Student: The target is a thioredoxin (thiol reductase) from Acidobacteriota: MSLPRLSALVLAASAALSAQVPALDPAGLAQILKSGTWTVIEFGGPTCIPCKKMQPILADLQQHYGKRAQIRNFYVTEHLKEAREHKIMAMPTQVIFDPSGREVGRHVGFWEKGEFQAALAQAGLK

The starting design is an 86-residue minibinder: MSEEEKERLKREARRELGRAVEEAARKGWSKKEKRAKADEVLRKFKRKGLTKDEIYNVILIVMAANPIKGVKFIPEVAAAFNALPD

Structure prediction before any mutation:
């Protein structure tokens, strides 16, 4: 089995795994906001119906932006203290952070992909 | 208070806030009416012994159960919650 075929299998598996964006724990949330990259956090839950509907949208956006942005889940029900610190009052809530870690936008509820992308462009993520 | 009494109060709070969400949507309440009701419910259960953190969890559960109707109530509930004493 040659190295190119093994590389193709790894790339295919990586593409399948990128169909859903990762979830952060509290340490990861603090660290990502210091990373110098555009960050979009969905504050939600794994069983919340509109949160489930958001997942393919988040995955599409992550793939679209690539290294220009980091799109991640944060599960509110597992981390109530951090959710309160970010003033989350409903699931899902999407929060847009610029590369300095400053919040520059947020949306509550289901967010259609076109509107979400327009908001990201308006915030300065192209 | 006992853990059983605490859980009973949480169930009551979820029911009352859930009814407020439903009634606000059904009756088309103004922002002022929604705020007054949010203050009433949250302050009631704070006085009955729920902590601010426990009331926060009640809000999250109720809003998760009412994703469409709850969205319209969130600004007023947030303001009422922020006004609660610790």
């Amino acid at each position: 089995m040659s190295l190119p075929r093994l590389s193709a299998l790894v790339l295919a598996a990586s593409a399948a795994l990128s169909a859903q964006v990762p979830a952060l724990d509290p340490a990861g949330l603090a660290q990502i906001l210091k990373s110098g990259t555009w960050t979009v956090i969905e504050f939600g839950g794994p069983t919340c119906i509109p949160c489930k509907k958001m997942q393919p949208i988040l995955a599409d956006l992550q793939q679209h932006y690539g290294k220009r942005a980091q799109i991640r889940n944060f599960y509110v029900t597992e981390h109530l203290k951090e959710a309160r610190e970010h003033k989350i009052m409903a699931m899902p809530t999407q929060v847009i952070f610029d590369p300095s870690g400053r919040e520059v936008g947020r949306h509550v509820g289901f967010w259609e992909k076109g509107e979400f992308q327009a908001a990201l462009a308006q915030a300065g993520l192209k | 208070m006992s853990e059983e009494e605490k859980e009973r109060l949480k169930r009551e709070a979820r029911r009352e806030l859930g009814r407020a969400v439903e009634e606000a949507a059904r009756k088309g309440w103004s922002k002022k009416e929604k705020r007054a009701k949010a203050d009433e419910v949250l302050r009631k259960f704070k006085r009955k012994g729920l902590t601010k953190d426990e009331i926060y969890n009640v809000i999250l559960i109720v809003m998760a159960a009412n994703p469409i109707k709850g969205v319209k109530f969130i600004p007023e509930v947030a303001a009422a919650f922020n006004a609660l004493p610790d």

Where is the site?

Tutor: It spans target helix residues including V76, L80 and R84, the loop from K87 to M91, and nearby P50, R106 and V108. Every structure and binding outcome here is predicted, not measured. Each variant mutates the template, meaning the best binder so far.

Student: Binder L60 packs on target V76 and M89, while D86 grazes target R84. Hypothetically, would L60W with D86Q make binding worse or better?

Tutor: Worse, as predicted, with no reliable pose. Tryptophan may be too bulky, though the mutations aren't separated.

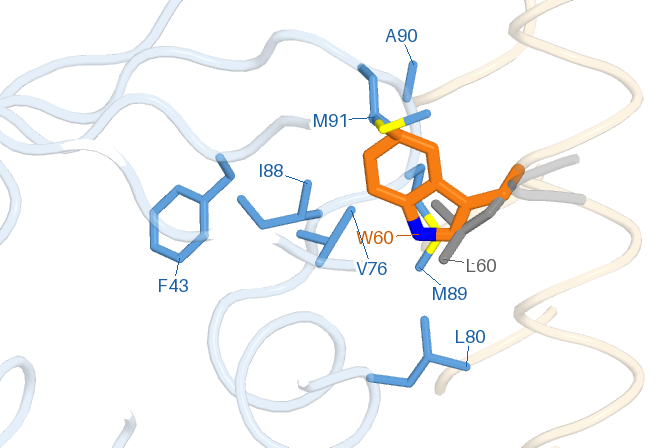
L60W near target V76 and M89, with the old side chain gray, the new orange and target residues blue. Only one of the repeated predictions is pictured each time, with dashes for its possible hydrogen bonds; a bond that most other predictions lack is treated as absent in the text.

Student: Binder K52 lies near target R84. Binder Y56 contacts target L80, A83, R84 and M89 and hydrogen-bonds to the R84 and I88 backbone. Does K52Y with Y56V strengthen binding?

Tutor: No, predicted binding weakens, and the pose is uncertain. Valine probably cannot match tyrosine's reach or hydrogen bonds.

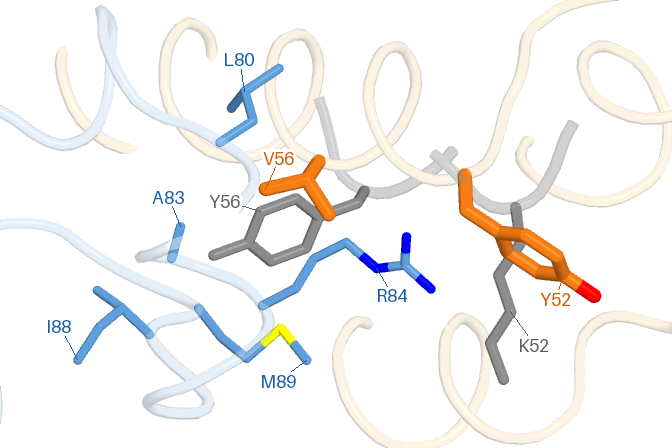
Y56V and K52Y near target R84, I88 and M89.

Student: Classify K52R alone, beside target R84: affinity-enhancing, affinity-reducing or neutral?

Tutor: Neutral in the prediction. Arginine keeps a positive charge near R84, so any repulsion presumably persists.

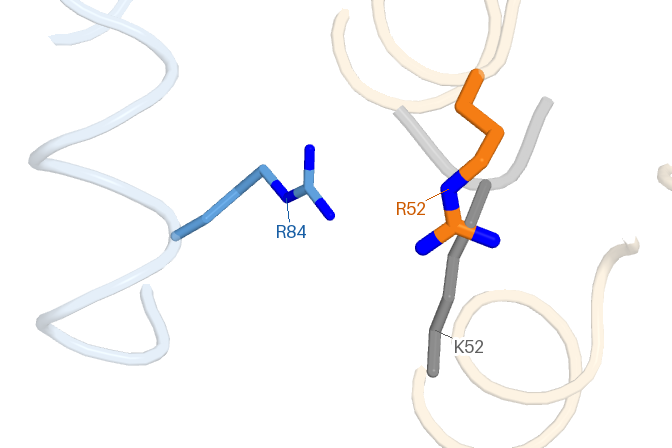
K52R beside target R84.

Student: Y56I replaces that same tyrosine, and M63R a methionine resting on target A90. Which binds more tightly, this double variant or the template?

Tutor: The template is expected to. The variant has no dependable placement, perhaps because it removes hydrogen bonds and puts charge against a nonpolar patch.

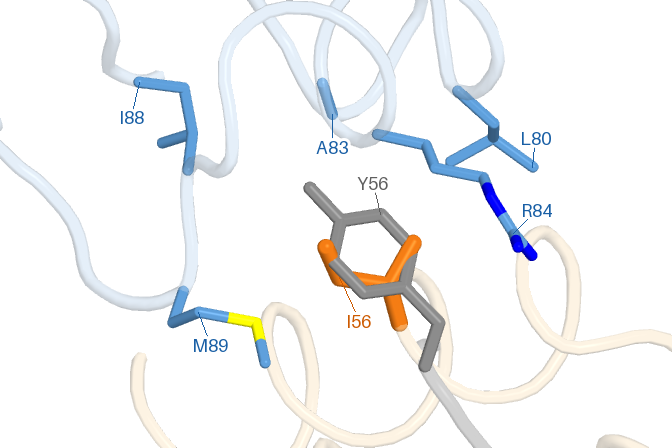
Y56I near target L80, R84 and M89.

Student: Sort K52G, near target R84, with L60F, over target V76 and M89: stronger binder, weaker or no change?

Tutor: Weaker, by prediction, without a convincing pose. Both aromatic replacements at 60 suggest limited room, but neither comes alone.

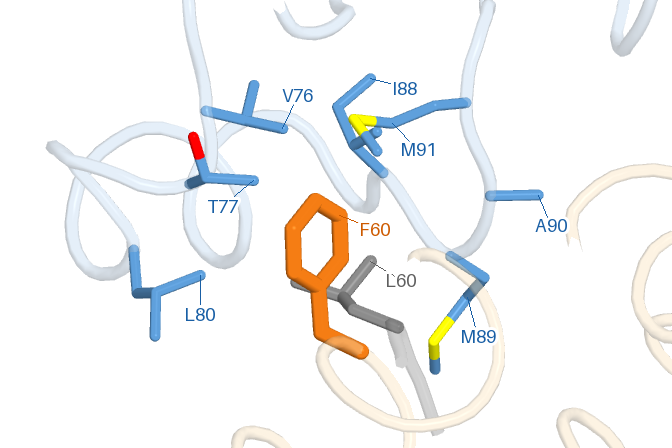
L60F near target V76 and M89.

Student: Binder I74, in helix 4, touches target A90. Would I74T make binding worse or better?

Tutor: Neither, as modelled, so the template stays. Threonine touches target M89 instead, suggesting some tolerance here.

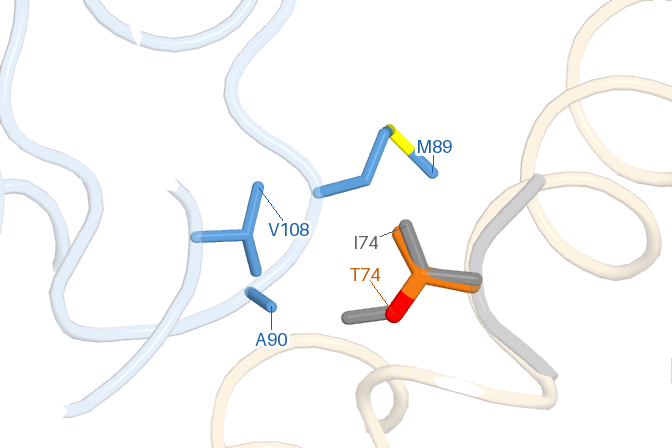
I74T near target M89, A90 and V108.

Student: Binder Y56 lies across target L80, A83, R84 and M89. Does Y56H strengthen the hold?

Tutor: Yes, predicted binding strengthens greatly, and this becomes the template. Histidine loses L80 and the R84 backbone bond but keeps the bond to target I88, while binder L60 gains target I88, A90 and M91. The smaller polar ring may let helix 3 seat better, although similar L60 gains appear in the neutral variants.

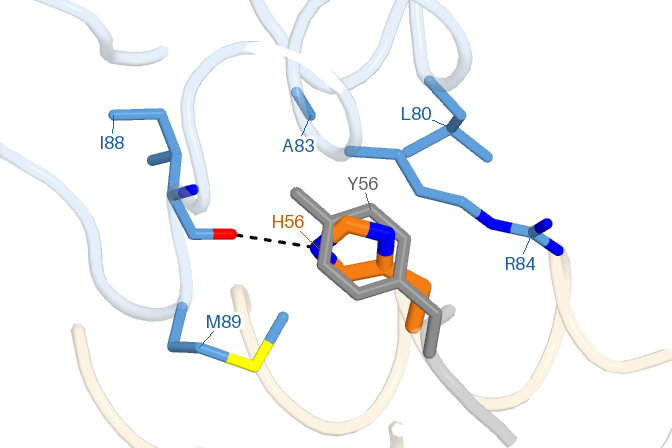
Y56H near target R84, I88 and M89.

Student: Binder K46 has no lasting target contact, and A78 only brushes target M89. How would you classify K46R with A78R?

Tutor: Strongly affinity-enhancing in the prediction, so both carry forward. R78 lies against M89 and hydrogen-bonds to the target K87 backbone, despite the like charge of target R106 nearby. Binder N57 also gains a hydrogen bond to target R84. R46 stays out of contact, so R78 is the likelier contributor, though it isn't isolated.

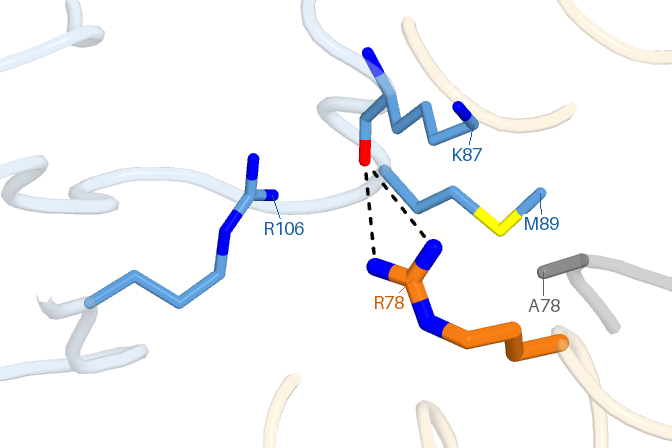
A78R near target K87, M89 and R106.

Student: Binder I59 rests on target M89. Compare I59V with the template: which binds more tightly?

Tutor: The template, by a wide predicted margin. Valine still touches M89, but binder D53 and N57 lose packing on target R84, and N57 its hydrogen bond. Removing one carbon may shift how the helix sits.

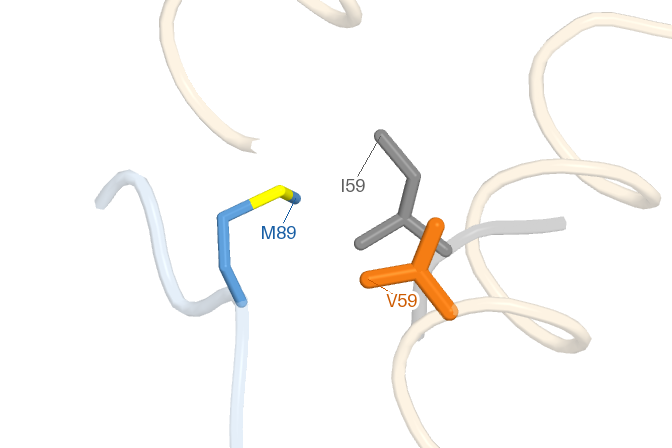
I59V beside target M89.

Student: Binder N57 contacts target L80 and R84, and P67 contacts target C48 and P50. Is N57Y with P67Y stronger, weaker or unchanged?

Tutor: A weaker predicted binder. Y57 meets target T77, and Y67 target P50 and F110. These contacts apparently don't repay the lost hydrogen bond to R84.

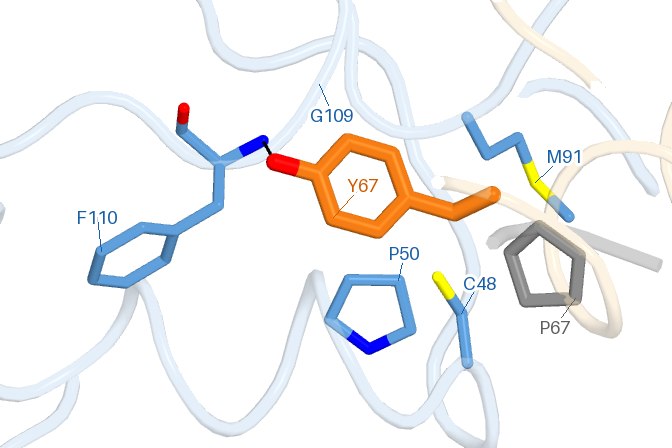
P67Y near target C48, P50 and F110.

Student: Binder A36 makes no consistent contact, while N57 hydrogen-bonds to target R84. Would A36E with N57D be worse or better?

Tutor: Better, as computed, and both join the template. D57 still packs on target L80 and R84 and now forms a salt bridge with R84. E36 remains out of contact, so charge pairing at 57 is the plausible, unproven explanation.

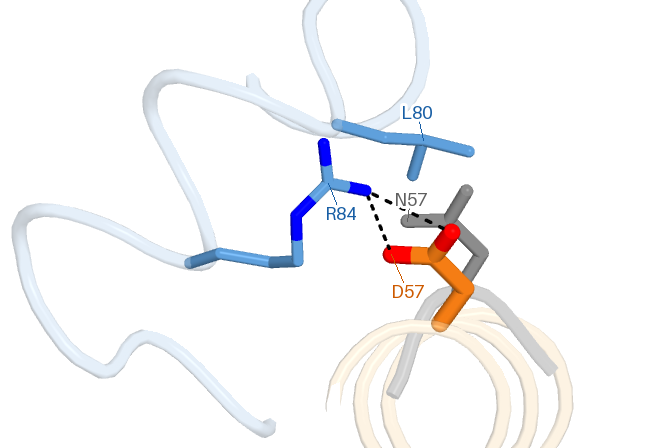
N57D near target L80 and R84.

Student: Binder H56 now touches target R84, K87, I88 and M89, and R78 engages target K87 and M89. Does H56L with R78W strengthen binding?

Tutor: No, predicted binding is far weaker, and no trustworthy pose emerges. Losing both polar side chains probably spoils the fit to the target loop.

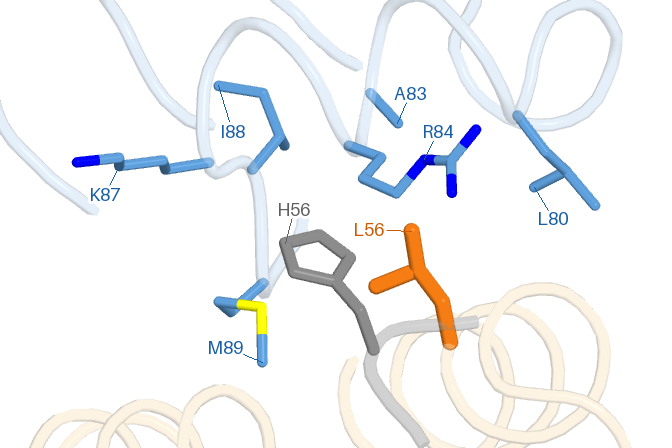
H56L near target R84, K87, I88 and M89.

Student: Binder D53 forms a salt bridge with target R84, and A64 touches target M91. How would you classify D53E with A64Y?

Tutor: Affinity-reducing, as modelled. Y64 keeps M91, adds target T77 and hydrogen-bonds to target T47, but E53 touches R84 without the salt bridge. The acid's length may matter as well as its charge, or tyrosine may displace the helix.

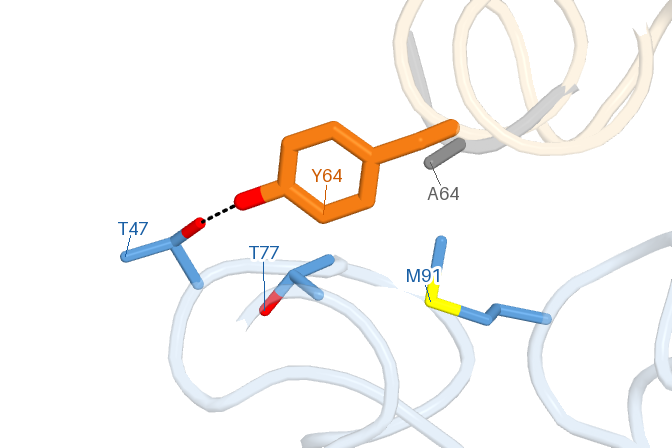
A64Y near target T47, T77 and M91.

Student: Binder A64 sits on target M91, and P67 on target P50. Which binds more tightly, A64L with P67F or the template?

Tutor: The template, by far, in the prediction. L64 adds target T77, and F67 adds target M91, P92 and G109, yet binder H56 and D57 lose some packing. Bulk here may disturb the fit around target R84.

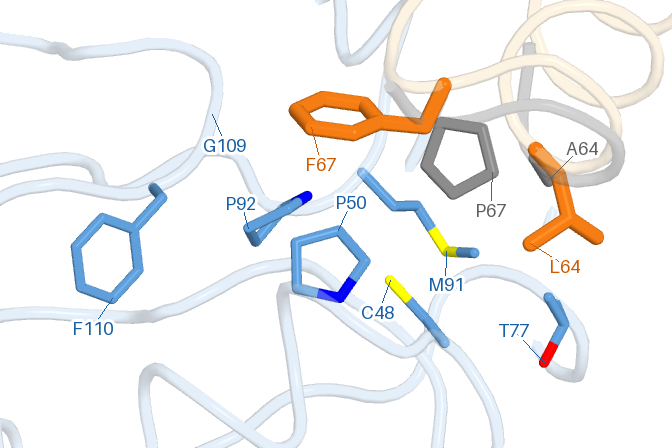
P67F and A64L near target P50, T77 and M91.

Student: Binder H56 lies against target R84 and the loop, and I74 against target M89 and A90. Sort H56Y with I74A: stronger, weaker or no change?

Tutor: Much weaker, by prediction. Tyrosine hydrogen-bonds to the backbone of target A83, R84 and I88, but A74 scarcely reaches the loop and binder D53 loses its salt bridge. The added bonds seemingly cannot offset those losses.

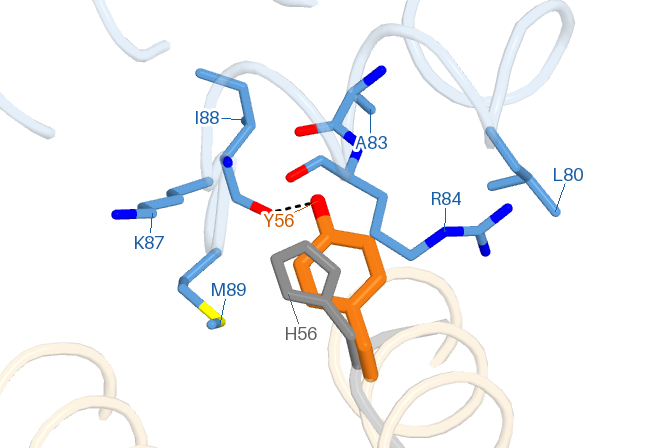
H56Y near target A83, R84 and I88.

Student: Binder D53 pairs with target R84, and I59 packs on target M89. Would D53Q with I59W make binding worse or better?

Tutor: Far worse, as computed. W59 keeps M89 and hydrogen-bonds to its backbone, while neutral Q53 touches R84 without a salt bridge. Lost charge, added bulk or both could be responsible.

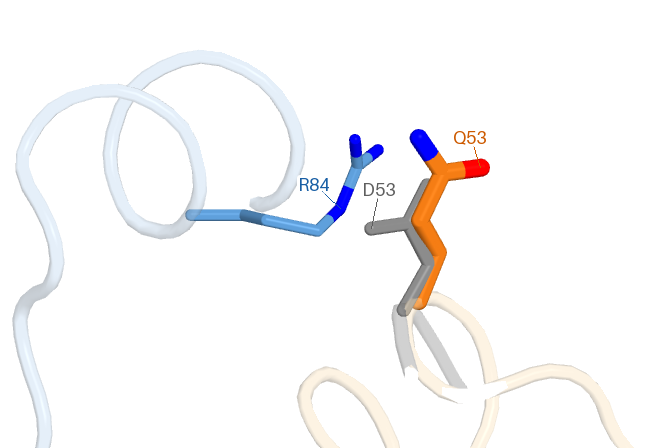
D53Q beside target R84.

Student: Which design is best overall?

Tutor: The one carrying A36E, K46R, Y56H, N57D and A78R. It is predicted to bind far better than the start, with a confidently modelled interface: MSEEEKERLKREARRELGRAVEEAARKGWSKKEKREKADEVLRKFRRKGLTKDEIHDVILIVMAANPIKGVKFIPEVRAAFNALPD

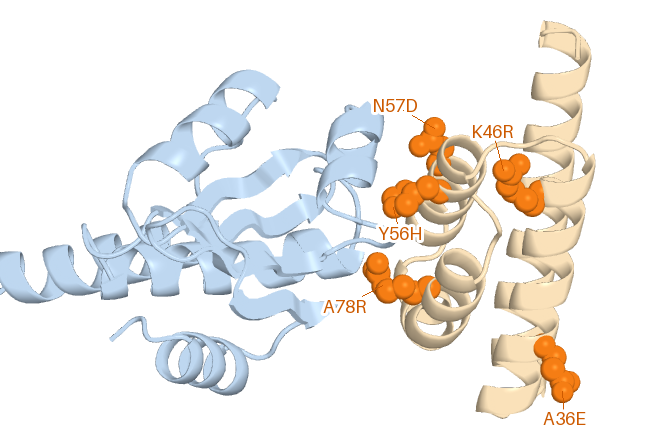
The final complex, with the target pale blue, the binder pale orange and side chains that differ from the start as orange spheres.

Student: What does this target want from a binder?

Tutor: The predictions favor a close-fitting nonpolar surface around target M89, supplied by binder I59, L60, M63, I74 and F81. Beside it, they favor aspartates at binder 53 and 57 to pair with target R84, histidine at 56 against the loop, and arginine at 78 reaching the target K87 backbone. Single mutations support histidine over tyrosine at 56 and isoleucine over valine at 59.

The other warnings come from paired mutations and are less certain: avoid aromatics at 60, aliphatic side chains at 56, extra bulk at 64 and 67, and changes that break the salt bridges to target R84, even when they add contacts elsewhere.